The target is a HepT-like domain-containing protein from Acidithiobacillus.

Target sequence: MISRHPLFILLDKELNDIVRESNYLLSAQDALHKDLPAVHPQLDQIVYIAMASTIEKLYGGMEKCLQRIAANVDEFSPKGDSWHKDLIDQMEIATEDRPAVLSHDTANALHIFRAFRHRERNIYGSVLDRQRILALTEDALALLKAFRDDISKFERAMGEE

Starting minibinder sequence: SKEKLERIKAELDQLVEILEFIRSIYAAGPPENNGIVAILDFMIKKVKEGRYEFLVEELKKVPVENPEHKYIVNLVIEFVEEIIKELEELAQ

Co-folded model of the target and the binder:
């Protein structure tokens, strides 16, 4: 089955990059908690922009990990206008050659963040998006933990062959 | 007052921290972000130098086509303008 040491090296590197990006998200939350006496709402808005940008990068990093698996294990990468969605769906399904990469819950959470990524205009100029960004921030950290656990389980299952 | 001046300095330090954070995100992105990275570097430098009025004047002149980048530039202009106003009040 897959015994591709280079694939797991790449996945580990990209997971480390994702963890680094998540630290930026924690830094943004910390900046909101350190709000100096209520002086300038512009600082808050800048932090929300940074949070939205980081959330998009976290999703992109997890998607790249899945693209690596699709290309190197399945030897099939989805194409066309819906390929982002099709990739997540492909990774949730076990094949003859591999177990499911993603749990159902992780796949569902990834679809929510995929939809957020396609709403780029919602993150600039809109104060109304703050509540969604706050909710997605907590969900993104939980998703990252679940994603790492799923990938670790997948890597272990593949190495046991 | 000295207390208000110390608070303004803390707010400017926080702004620099946020700008450096955003700069790192954009710098990791595609080449289309090179313009905003350069603008963020300029902002960070001028804030650290205390050149607040010059910074606002130059930011108002910079053509920024990307709406997200333009919004960030405008937020920084607004924040620094409030700082200038607070500093002018302290000088009176």
């Amino acid at each position: 089955m897959i015994s591709r040491h280079p694939l797991f090296i790449l996945l580990d590197k990209e997971l480390n990059d994702i963890v680094r990006e998540s630290n930026y998200l924690l830094s943004a939350q910390d900046a909101l908690h350190k709000d100096l006496p209520a002086v300038h709402p512009q600082l808050d808005q800048i932090v929300y922009i940074a949070m939205a940008s980081t959330i998009e990068k976290l999703y992109g990093g997890m998607e790249k990990c899945l693209q690596r698996i699709a290309a190197n294990v399945d030897e099939f990468s989805p194409k066309g206008d819906s390929w982002h969605k099709d990739l997540i769906d492909q990774m949730e399904i076990a094949t003859e050659d591999r177990p499911a990469v993603l749990s159902h819950d992780t796949a569902n959470a990834l679809h929510i963040f995929r939809a957020f990524r396609h709403r780029e205009r919602n993150i600039y100029g809109s104060v109304l998006d703050r509540q969604r960004i706050l909710a997605l921030t907590e969900d993104a950290l939980a998703l990252l933990k679940a994603f790492r656990d799923d990938i670790s389980k997948f890597e272990r299952a593949m190495g046991e062959e | 007052s000295k207390e208000k001046l110390e608070r303004i300095k803390a707010e400017l330090d926080q702004l620099v921290e946020i700008l450096e954070f955003i700069r790192s995100i954009y710098a990791a992105g595609p080449p289309e972000n090179n313009g905003i990275v350069a603008i963020l570097d300029f902002m960070i430098k001028k804030v650290k130098e205390g050149r607040y009025e010059f910074l606002v004047e130059e930011l108002k002149k910079v053509p920024v086509e990307n709406p997200e980048h333009k919004y960030i530039v405008n937020l920084v202009i607004e924040f620094v303008e409030e700082i200038i106003k607070e500093l002018e009040e302290l000088a009176q």

All structures and binding effects described here come from computation rather than measurement.

## Round 1: Arg7Ile

Arg7Ile is predicted to leave binding about the same. Arg7, in the binder's first helix, rests against target Pro37, whereas the shorter isoleucine finds no lasting partner. Binder Glu78 also loses touch with target Gln42. Neither contact appears essential, and the starting design stays.

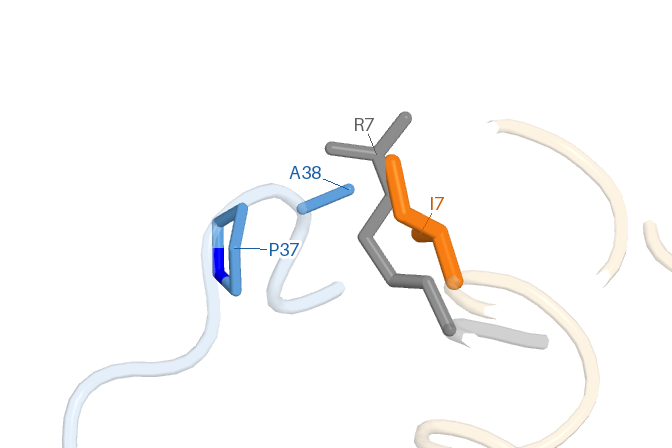
Arg7Ile near target Pro37 and Ala38, with the old side chain gray, the new one orange and target residues blue. Throughout, dashed lines are the polar contacts of just the one model drawn; a bond that most other predictions lack is treated as absent in the text.

## Round 2: Tyr71Phe

Tyr71Phe is predicted to diminish binding. Tyr71, in the binder's fourth helix, hydrogen-bonds to target Gln45 and also touches Ile49, Tyr124 and Gly125. Phenylalanine lacks the hydroxyl, and the variant cannot be placed reliably on the target. A wholly nonpolar ring may suit this partly polar site poorly, so Tyr71 remains.

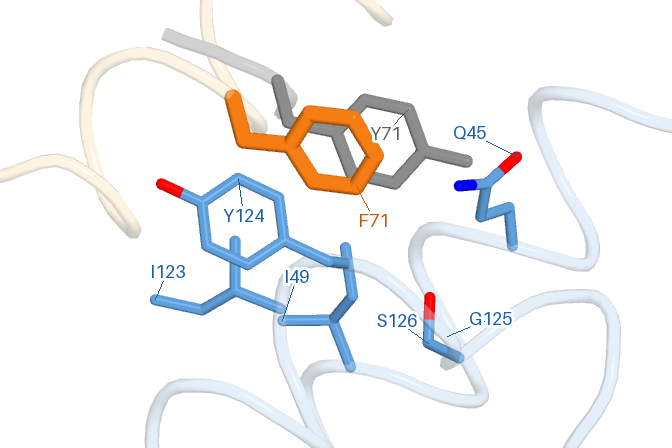
Tyr71Phe beside target Gln45, Ile49, Tyr124 and Gly125.

## Round 3: Tyr71Lys

With Tyr71Lys, the prediction is a boost in binding. Of the tyrosine's partners, lysine keeps only target Ile49, which binder Glu68 now touches too. Neither the ring nor its hydrogen bond seems necessary, and a flexible chain with a polar tip may fit more comfortably. The mutation is carried forward.

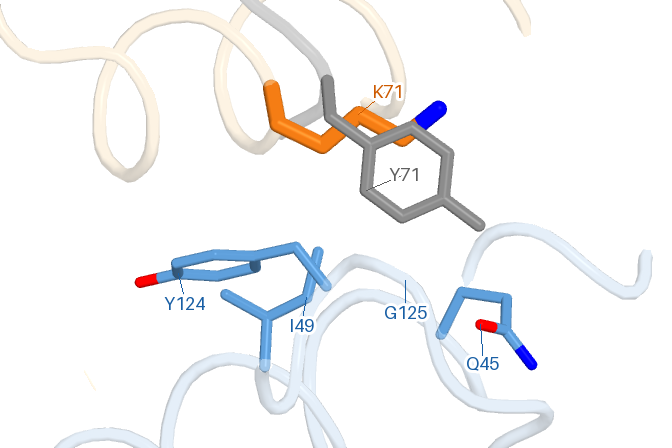
Tyr71Lys with target Gln45, Ile49, Tyr124 and Gly125.

## Round 4: Glu17Gln

Glu17Gln is predicted to diminish binding. Glu17, in the first helix, has no persistent target contact, yet removing its charge leaves the binder's position uncertain. The contacts do not explain this, and the glutamate stays.

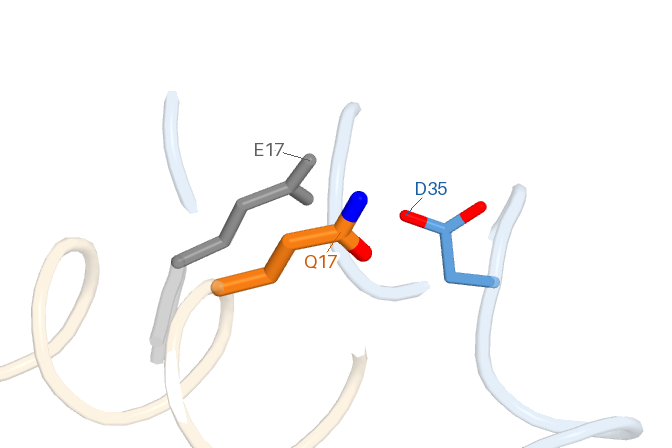
Glu17Gln with target Asp35.

## Round 5: Val76Arg

A sharp drop in binding is predicted for Val76Arg. Val76, in the fourth helix, only grazes target Ile46, and the arginine variant has no dependable bound arrangement. A long, charged side chain probably fits badly so close to a hydrophobic surface. Valine is retained.

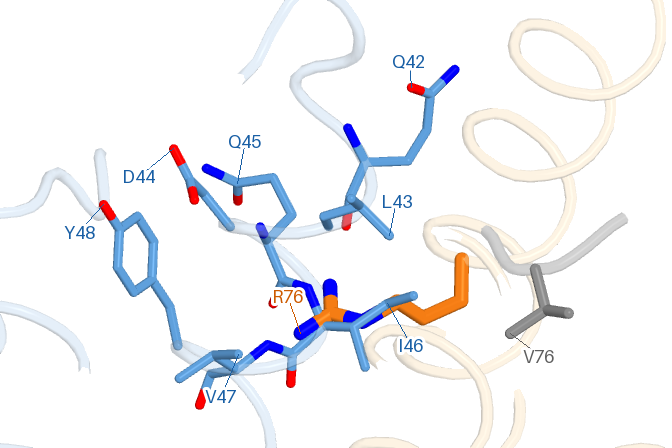
Val76Arg overlaid on the earlier pose, near target Gln42, Leu43, Gln45 and Ile46.

## Round 6: Gln14Leu and Ile18Ser

Together, Gln14Leu and Ile18Ser are predicted to boost binding greatly. Both lie in the first helix. Gln14 touches target Leu36 and Leu43; leucine keeps these and adds Ala31, Pro37 and Val47, a nonpolar cluster well matched to its side chain. Ile18 lies against target Leu43, Ile46 and Val47, while serine instead meets Tyr24 and hydrogen-bonds to it.

The binder shifts, bringing its Glu11 against target Leu36 and Leu43, and its Leu15 against Ile46. Binder Phe21, Ile25 and Glu68 part from target Ala28, Tyr24 and Ile49, respectively. Neither mutation can be credited alone, and both enter the best design so far.

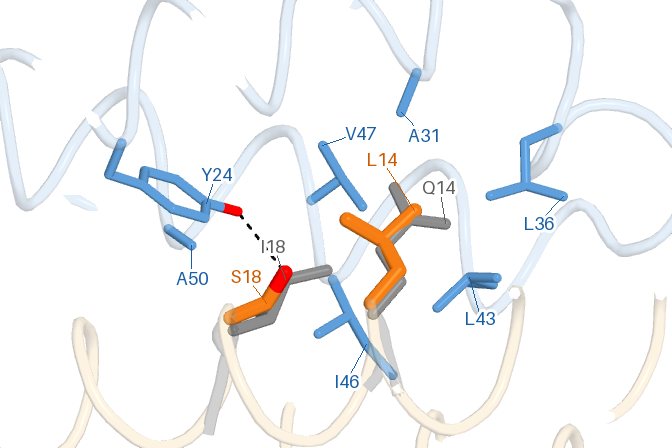
Gln14Leu and Ile18Ser, with the old binder overlaid on the new pose, among target Tyr24, Ala31, Leu36, Leu43 and Val47.

## Round 7: Tyr26Val

Tyr26Val is predicted to diminish binding severely. Tyr26, in the first helix, makes no regular target contact, so the interface does not explain why the variant lacks a reliable placement. Valine is smaller and less suited to helices, which might unsettle the binder's own fold. Tyr26 is kept.

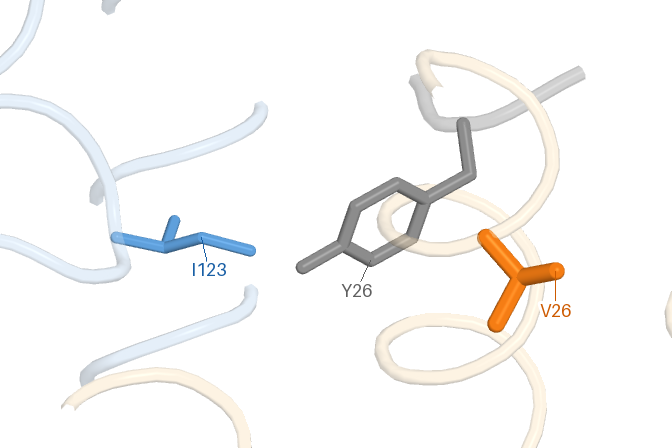
Tyr26Val overlaid on the earlier pose, with target Ile123.

## Round 8: Ile72Arg and Phe79Asp

Combining Ile72Arg with Phe79Asp greatly diminishes predicted binding. In the fourth helix, Ile72 brushes target Ile49, and Phe79 lies against His40 and Leu43. With charges at both positions, no convincing complex emerges. Burying a charge against nonpolar residues is costly, but either mutation could be responsible. Both are discarded.

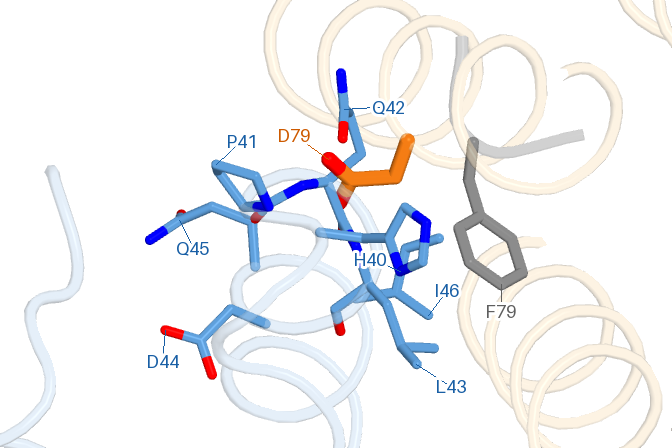
Phe79Asp overlaid on the earlier pose, near target His40, Gln42 and Leu43.

## Round 9: Glu17Val and Val76Glu

The pair Glu17Val and Val76Glu is predicted to diminish binding steeply. Glu17 now rests on target Tyr24, while Val76 still skims Ile46, and the variant's position cannot be established. Removing the charge at 17 and adding one at 76 echo rounds 4 and 5, so both may contribute. Neither is adopted.

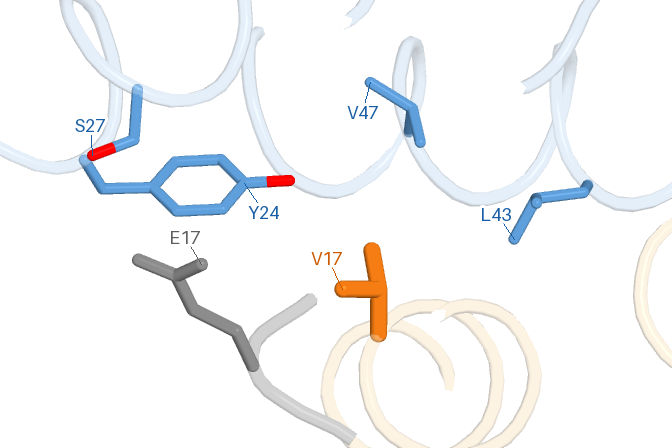
Glu17Val overlaid on the earlier pose, near target Tyr24 and Ser27.

## Round 10: Ile25Phe

Ile25Phe is predicted to boost binding. In the first helix, Ile25 contacts target Ser53 and Lys57, whereas phenylalanine contacts Ser53 and Glu56. The ring may lie more easily on this polar stretch than the branched isoleucine does, though the exchange of partners gives no firm explanation. Phe25 joins the best design so far.

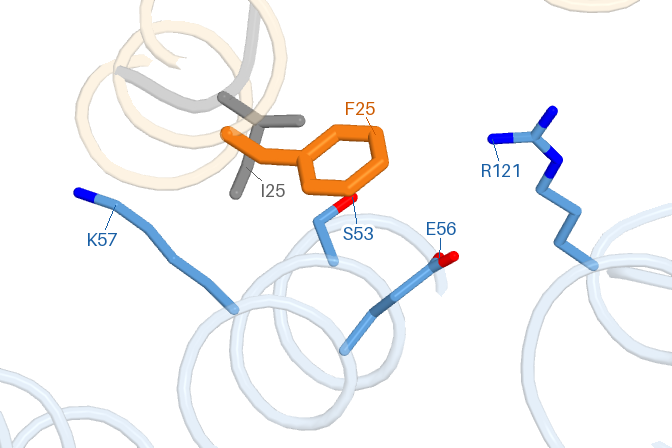
Ile25Phe beside target Ser53, Glu56 and Lys57.

## Round 11: Ile22Arg and Glu82Gln

Predicted binding diminishes with Ile22Arg and Glu82Gln. Ile22, in the first helix, sits on target Ile49 and Ala50; arginine keeps Ile49 but trades Ala50 for a hydrogen bond to Ser53. Position 82, in the fourth helix, touches target His40 as either residue.

Elsewhere, binder Arg7 gains hydrogen bonds to the backbone of target Asp35 and Leu36, binder Leu14 registers a contact with Pro37, and binder Ile72 leaves Ile49. The new bonds may not repay the lost hydrophobic packing or the lost charge near His40. The pair is dropped.

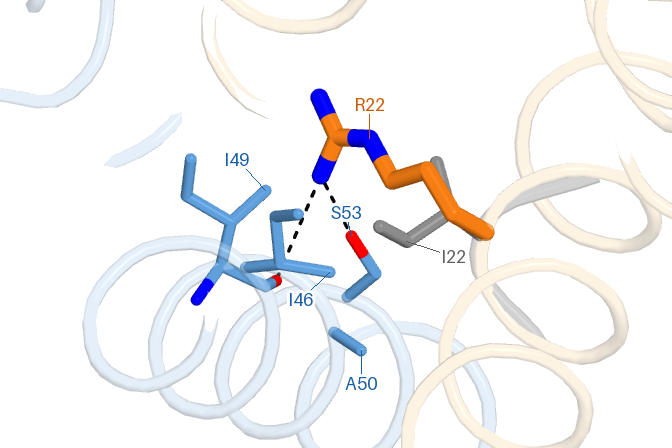
Ile22Arg with target Ile49, Ala50 and Ser53.

## Round 12: Glu86Tyr

Glu86Tyr is predicted to diminish binding drastically. Glu86, in the fourth helix, hydrogen-bonds to target His40, and with tyrosine the binder has no trustworthy placement. A carboxylate is a good partner for histidine, and a bulky neutral ring probably cannot replace it. Glu86 stays.

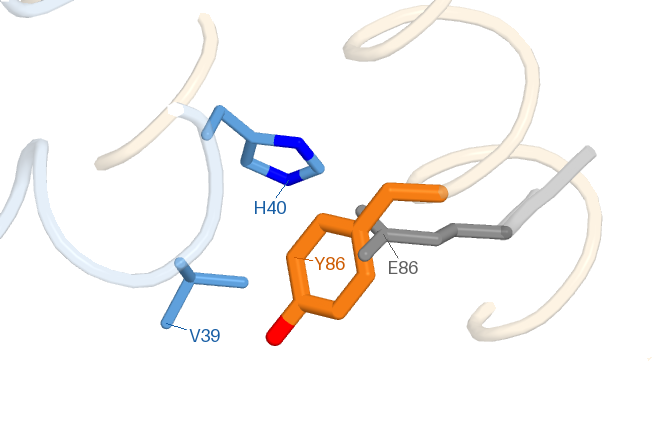
Glu86Tyr overlaid on the earlier pose, near target Val39 and His40.

## Round 13: Phe21Ala

A boost in binding is predicted for Phe21Ala. Binder Phe21, in the first helix, touches target Glu21 and Tyr24, and alanine keeps only Tyr24. Binder Ser24 gains a hydrogen bond to target Glu21, while binder Arg7 and Leu14 contact target Val39 and Pro37, respectively. Removing the ring may let the helix settle and free the target's glutamate for a polar partner. Ala21 is carried forward.

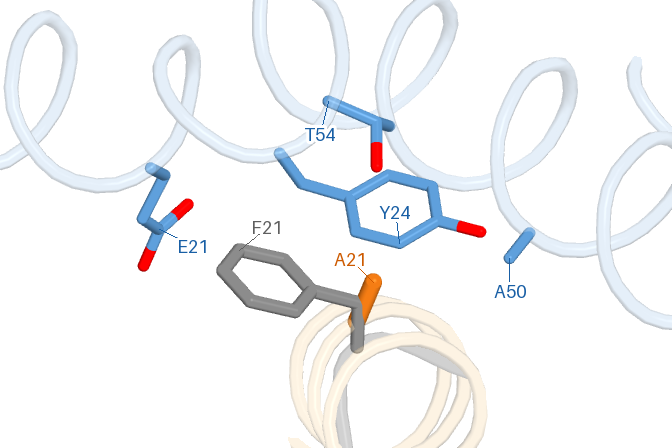
Phe21Ala beside target Glu21, Tyr24, Ala50 and Thr54.

## Round 14: Glu86Gln

Glu86Gln greatly diminishes predicted binding. Although similar in size to glutamate, glutamine does not keep the hydrogen bond to target His40. The binder moves, and its Glu82 and Arg7 lose target His40 and Val39, respectively. Together with round 12, this suggests that the negative charge itself matters. Glu86 is retained.

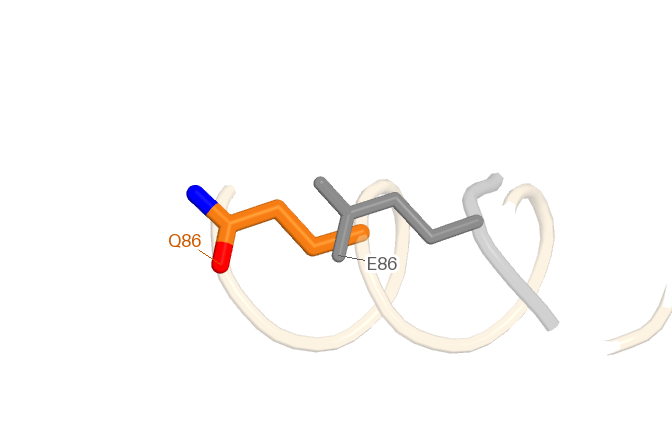
Glu86Gln with the old binder overlaid on the new pose, where no target residue is close enough to be drawn.

## Round 15: Ser24Asn and Lys71Asn

Ser24Asn with Lys71Asn makes little difference to predicted binding. Binder Ser24, in the first helix, hydrogen-bonds to target Glu21 and Lys57, while asparagine simply leans on Lys57. Lys71 by now only skims target Gln45 and Tyr124, and asparagine brushes these and Ile49. Both sites seem to tolerate another polar residue, although opposing effects could cancel. The best design so far stands.

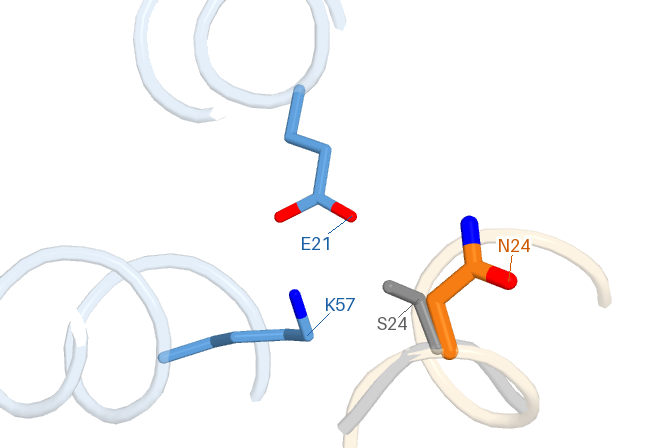
Ser24Asn with target Glu21 and Lys57.

## Round 16: Phe25Tyr

Phe25Tyr is predicted to leave binding essentially unchanged. Phe25 now touches target Ser53, Glu56 and Lys57. Tyrosine keeps the first two and hydrogen-bonds to Glu56, a bond that may merely replace those the groups make with water. Phe25 stays.

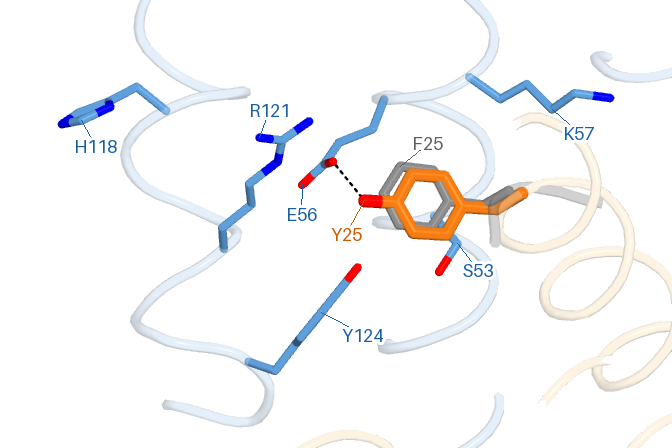
Phe25Tyr beside target Ser53, Glu56 and Lys57.

## Round 17: Phe25Pro

Predicted binding holds roughly steady with Phe25Pro. Of the phenylalanine's three partners, proline keeps only target Ser53, and binder Ala28 loses target Lys57. An aromatic ring therefore seems unnecessary here, and the gain in round 10 may owe more to removing isoleucine. Phe25 is kept.

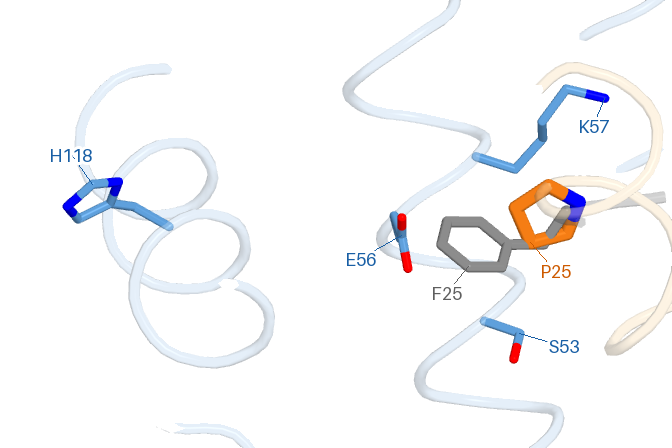
Phe25Pro beside target Ser53, Glu56 and Lys57.

## The best design and what the target favors

The best design overall comes from round 13 and carries Gln14Leu, Ile18Ser, Phe21Ala, Ile25Phe and Tyr71Lys. It is predicted to bind far more strongly than the starting design, with a confidently modelled interface.

Final sequence: SKEKLERIKAELDLLVESLEAIRSFYAAGPPENNGIVAILDFMIKKVKEGRYEFLVEELKKVPVENPEHKKIVNLVIEFVEEIIKELEELAQ

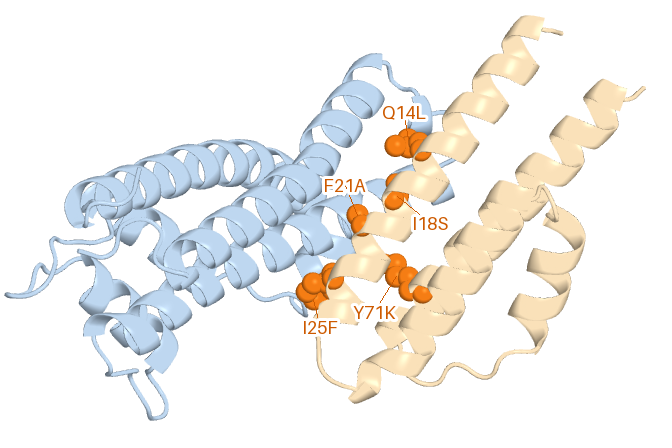
The final complex, with the target pale blue, the binder pale orange and the mutated side chains as orange spheres.

The predictions favor a hydrophobic center formed by the binder's first and fourth helices. Binder Leu14 fills the cluster around target Leu36, Leu43 and Val47, while binder Leu15, Ile22, Ile72, Leu75 and Phe79 cover target Leu43, Ile46, Ile49 and Ala50. Facing target Tyr24, small residues are favored: alanine at 21 and a hydrogen-bonding serine at 18, the latter tested only alongside Leu14.

The clearest polar preference is for glutamate at binder position 86, paired with target His40. The edges are more forgiving, with position 71 accepting lysine or asparagine and position 25 accepting phenylalanine, tyrosine or proline.

The predictions argue against neutralizing binder Glu86 or Glu17, placing phenylalanine at 71 or valine at 26, and introducing a charge at 76. Charges at 22, 72 and 79 also look unfavorable, although each appears only in a pair of mutations.